User: How does a nanobody grip a surface that mixes acidic side chains, exposed backbone and small nonpolar patches? The site is on an ACT domain-containing protein from Microbacterium.

Target: MTIAHGQEADISLALPDRPGALADFGDALGRAGISVEGGGVWVHEGRGLAHFLVTDVPGATAALEAAGLGPVTASPVVSVRLAQDVPGQLGAFTRRLGDAGIRILVQYSDHDHRLIVVVPDEDGPAARTICEQWEQERIARGS

Starting nanobody, numbered sequentially rather than by an antibody scheme: EVQLVESGGGLVQAGGSLRLSCVASGITISGRRMAWYRQPPGNERDWVATITARAIVYADSVKGRFTVSRDNAKNTLYLQMNSLEPEDTATYYCWDHATNIWGQGTLVTVSS

Reply: It has to pair up the polar groups it covers while fitting against the helices. All structures and outcomes here come from computation, not experiment. At the start, the binder's CDR1 reaches the target's Gly101 loop, CDR2 covers target Asp99, Ala100 and Ile130, and framework Trp47 rests on target Pro125, Ala126 and Thr129.

User: Binder Arg33 in CDR1 packs against target Gly101, hydrogen-bonds to its backbone and forms a salt bridge with target Asp123. Binder Ser30 and Thr99 make no steady contact. Should S30R+R33K+T99D be considered a gain-of-binding mutant?

Reply: Yes, it is predicted to gain binding and becomes the running best. Lys33 keeps arginine's contacts, and the other new residues stay off the target. Binder Tyr37 now hydrogen-bonds to the backbone of target Glu122, and binder Trp95 packs against that residue. This may help, but no single mutation can take the credit yet.

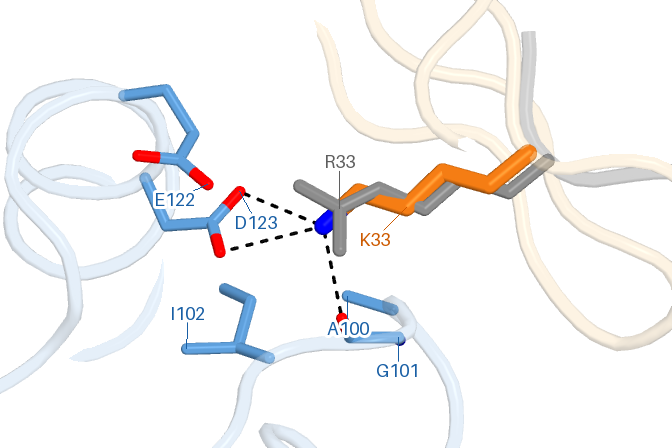
R33K near target Gly101, Glu122 and Asp123, with the old side chain gray, the new one orange and target residues blue. Dashes in these pictures mark polar contacts in a single prediction; the text counts only contacts that most of the models share.

User: Ala59 in CDR2 has no steady contact. What is the expected outcome of A59S?

Reply: Probably unchanged binding, so the running best stands. Serine only grazes target Thr129, apparently too little to matter.

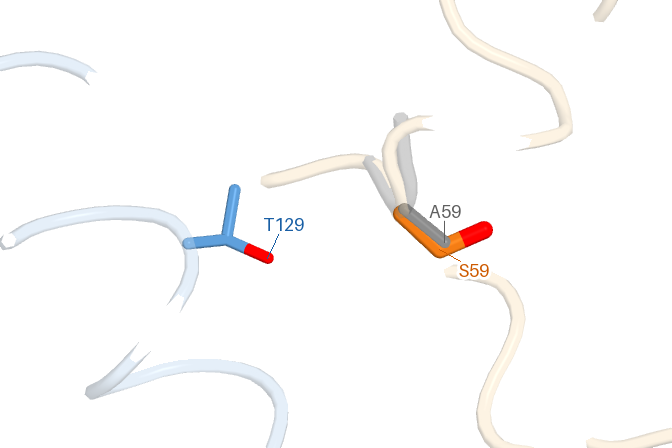
A59S beside target Thr129.

User: Lys33 holds target Gly101 and Asp123. Would the nanobody bind better or worse after K33R?

Reply: Far worse, by prediction, with no reliable docking. Arginine made the same contacts in the starting design, so contacts don't explain this. In the present background, positive charge alone seems insufficient, and the more compact tip of lysine may fit better.

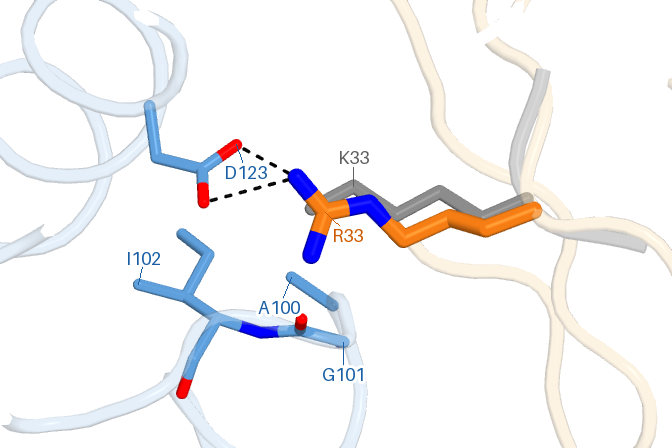
K33R near target Gly101 and Asp123.

User: Thr50 in CDR2 brushes target Ala100, and Lys33 pairs with target Asp123. Is binding preserved, improved or reduced following K33L+T50S?

Reply: Greatly reduced in the prediction, with no convincing placement. Leucine's side chain offers neither a hydrogen bond nor a charge, a likely cause, though T50S is not tested separately.

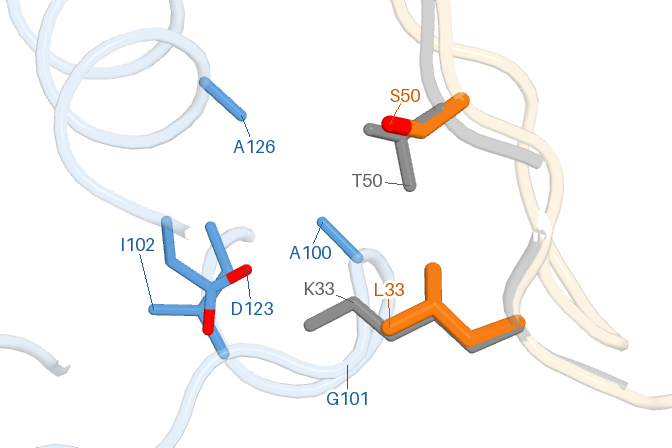
K33L+T50S overlaid on the earlier pose, near target Ala100, Gly101 and Asp123.

User: In CDR2, Ala55 packs against target Asp99 and Tyr58 skims target Thr129. Where does A55L+Y58W land relative to the running best?

Reply: Below it in predicted binding. Leu55 adds contact with target Ala100, while Trp58 still only skims Thr129. Greasy bulk beside a carboxylate may be costly, but either mutation could be responsible.

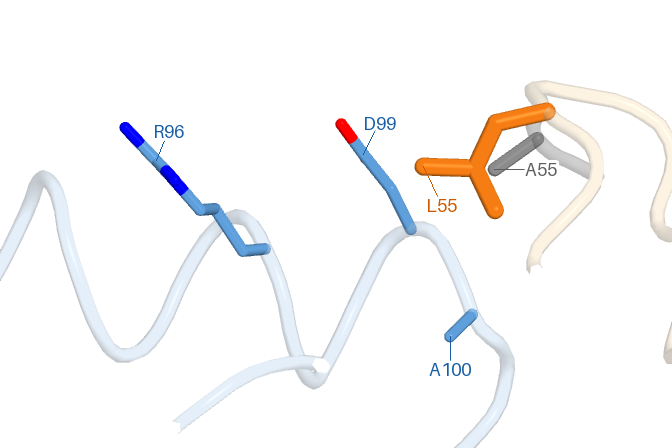
A55L near target Arg96, Asp99 and Ala100.

User: In CDR2, Thr52 hydrogen-bonds to the backbone of target Asp99 and packs against target Ala100, while Arg54 leans on that aspartate. Lys33 holds the Gly101 loop. Is the effect of K33R+T52S+R54L on affinity positive, negative or null?

Reply: Strongly negative, as modelled, with no dependable pose. K33R does that alone, so we learn little about the other two.

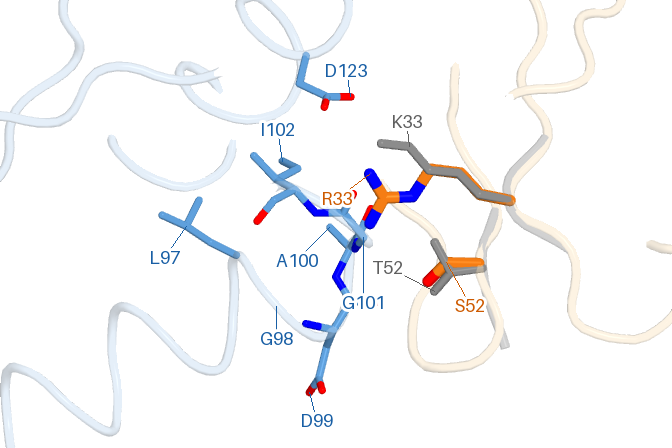
K33R+T52S overlaid on the earlier pose, near target Asp99, Ala100, Gly101 and Asp123.

User: Binder Asn100 in CDR3 has no steady contact. Does N100R count as a gain-of-binding mutant?

Reply: Yes, a gain is predicted, and it becomes the running best. Arg100 forms a salt bridge with target Glu122. Its long, positive side chain reaches an acid that asparagine did not, which seems to outweigh the loss of binder Trp95's packing there.

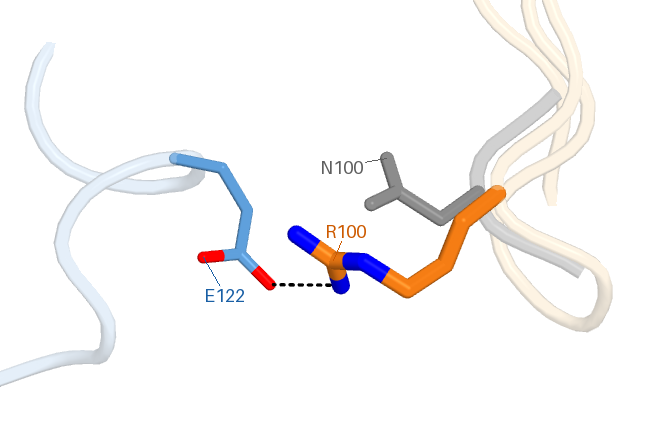
N100R beside target Glu122.

User: Val57 in CDR2 packs against target Thr129 and Ile130, and Tyr58 grazes that threonine. What should we expect from V57I+Y58K?

Reply: Probably unchanged binding, so neither mutation is kept. Ile57 also reaches target Ala100, and Lys58 remains marginal. The patch appears to accept a slightly larger hydrophobe, although opposing effects could cancel.

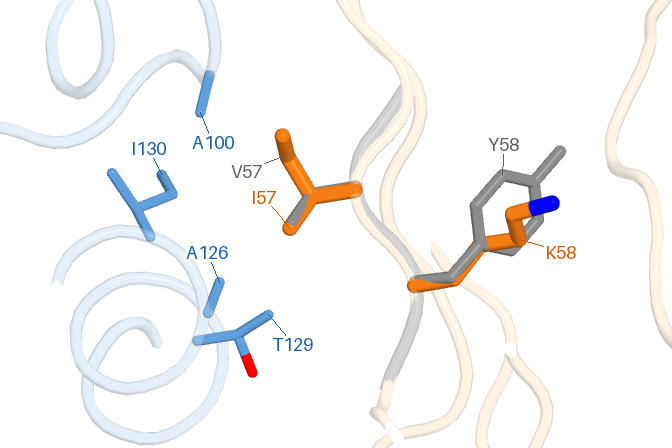
V57I+Y58K near target Ala100, Thr129 and Ile130.

User: In CDR3, His97 packs against target Glu122, and the binder's own Asp99 has no steady contact. Is binding better or worse after H97Y+D99T?

Reply: Better, the prediction says, making this the running best. Tyr97 also packs against Glu122, and the restored Thr99 stays clear. A larger ring may cover the glutamate better, or shedding a negative charge may suit this acidic surface. The two cannot be separated here.

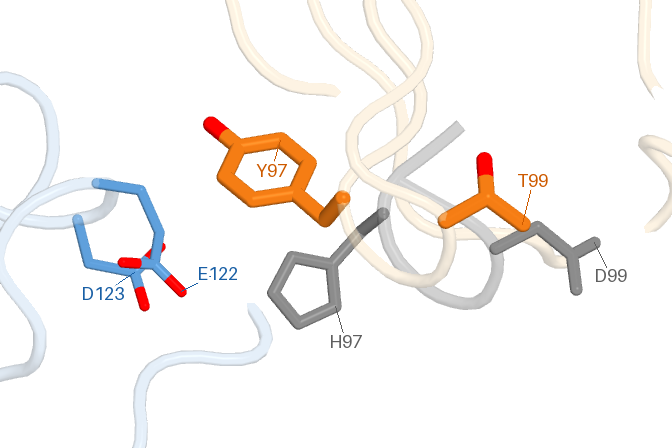
H97Y+D99T near target Glu122 and Asp123.

User: Val57 still sits on target Thr129 and Ile130. Does V57T preserve, improve or reduce binding?

Reply: It reduces predicted binding. Threonine keeps Ile130 but loses Thr129. Since it swaps a methyl for a hydroxyl with little change in shape, this patch probably prefers nonpolar contact.

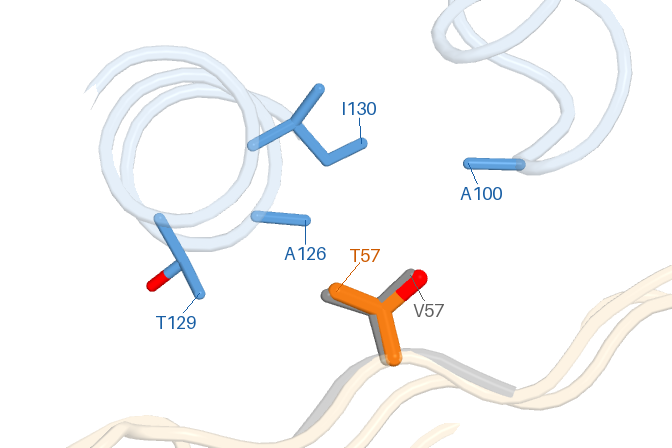
V57T near target Thr129 and Ile130.

User: Binder Thr52 holds target Asp99 and Ala100, while binder Tyr97 and Arg100 engage target Glu122. Where does T52Q+Y97G+R100M land?

Reply: Far below the running best in the prediction, without a trustworthy pose. It removes the ring and the charge facing Glu122 and lengthens a short hydrogen-bonding side chain. Any of these could contribute.

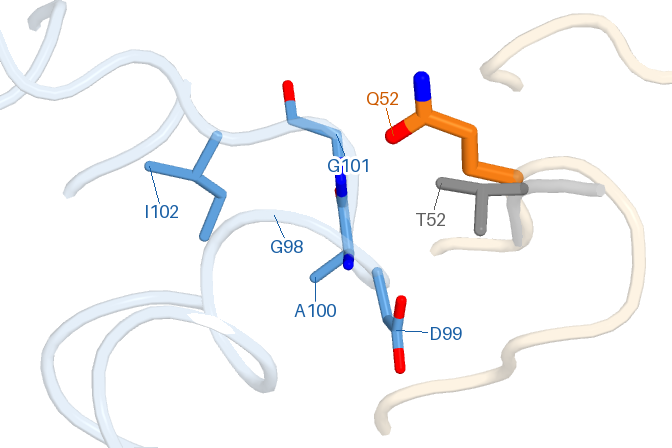
T52Q overlaid on the earlier pose, near target Asp99, Ala100 and Gly101.

User: Lys33 bonds to target Gly101 and Asp123. Is the effect of K33H positive, negative or null?

Reply: Strongly negative for computed affinity. His33 still packs against Gly101, but the hydrogen bond and salt bridge vanish, the nanobody shifts, and binder Val57 leaves target Thr129. Histidine is shorter and mostly uncharged, so it probably cannot serve both partners.

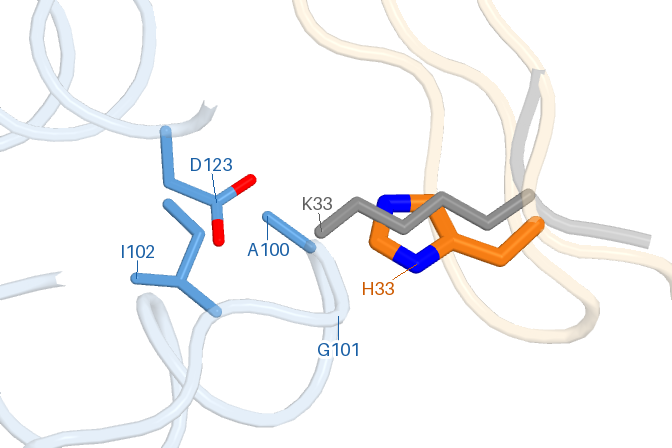
K33H near target Gly101 and Asp123.

User: Binder Lys33 and Arg100 pair with target Asp123 and Glu122, respectively. Is K33S+R100K a gain-of-binding mutant?

Reply: No, it is predicted to lose binding heavily, and its placement is uncertain. Serine is short and neutral, whereas Lys100 retains the charge, so K33S is the likelier cause, though it is not isolated.

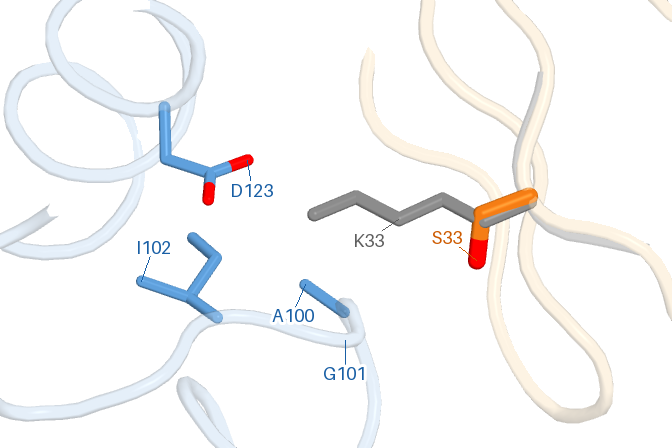
K33S overlaid on the earlier pose, near target Gly101 and Asp123.

User: Arg54 now forms a salt bridge with target Asp99 as well as packing against it, and Lys33 pairs with target Asp123. What is the expected outcome of K33I+R54N?

Reply: Probably much diminished binding, with no credible docking. Both positive partners for those aspartates disappear together, so their shares of the loss are unknown.

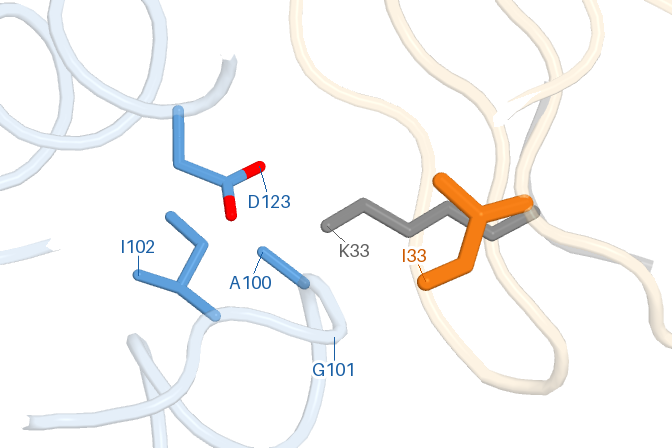
K33I overlaid on the earlier pose, near target Gly101 and Asp123.

User: Tyr97 packs against target Glu122. Would Y97L bind better or worse?

Reply: Worse, according to the prediction. Leucine hardly reaches Glu122. Both histidine and tyrosine pack there, suggesting that a flat ring suits the glutamate better than a branched chain.

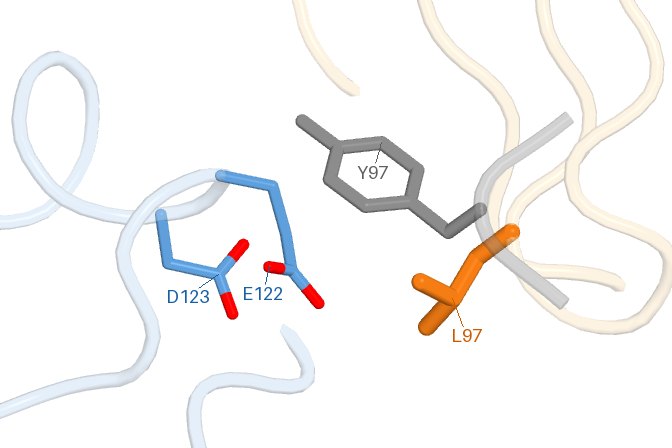
Y97L near target Glu122 and Asp123.

User: Which design is best overall, and what does this target want?

Reply: The best carries S30R+R33K+H97Y+N100R. It has a confidently modelled interface and far better predicted binding than the start.

Final nanobody: EVQLVESGGGLVQAGGSLRLSCVASGITIRGRKMAWYRQPPGNERDWVATITARAIVYADSVKGRFTVSRDNAKNTLYLQMNSLEPEDTATYYCWDYATRIWGQGTLVTVSS

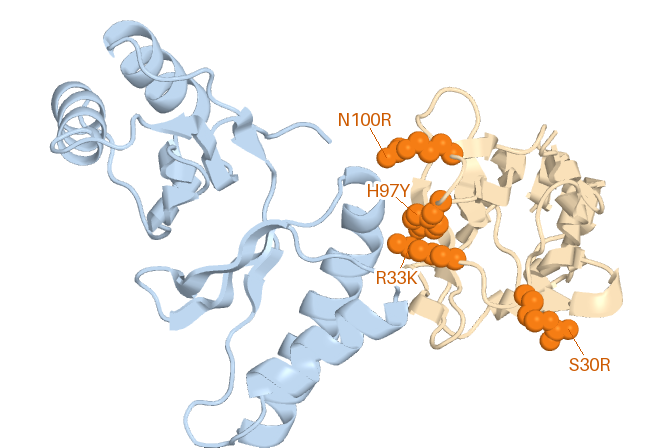
The final complex, with the target pale blue, the binder pale orange and side chains that differ from the start as orange spheres.

The predictions favor positive side chains facing the target's acids. Lys33 is the clearest case, joining target Asp123 and the Gly101 backbone, and every mutant replacing it fares far worse. Binder Arg100 pairs with target Glu122, with a ring at binder position 97 alongside. Binder Arg54 and Thr52 engage target Asp99, though neither is tested alone.

On the helices, the modelled interface uses binder Trp47 against target Pro125, Ala126 and Thr129, and favors a nonpolar residue such as valine at binder position 57 against Thr129 and Ile130. The predictions argue against replacing Lys33 even with arginine, putting a hydroxyl at 57, using leucine at 97, or enlarging 55 and 58 together. Binder Asp60 remains close to target Glu132, a possible repulsion that no mutant tests.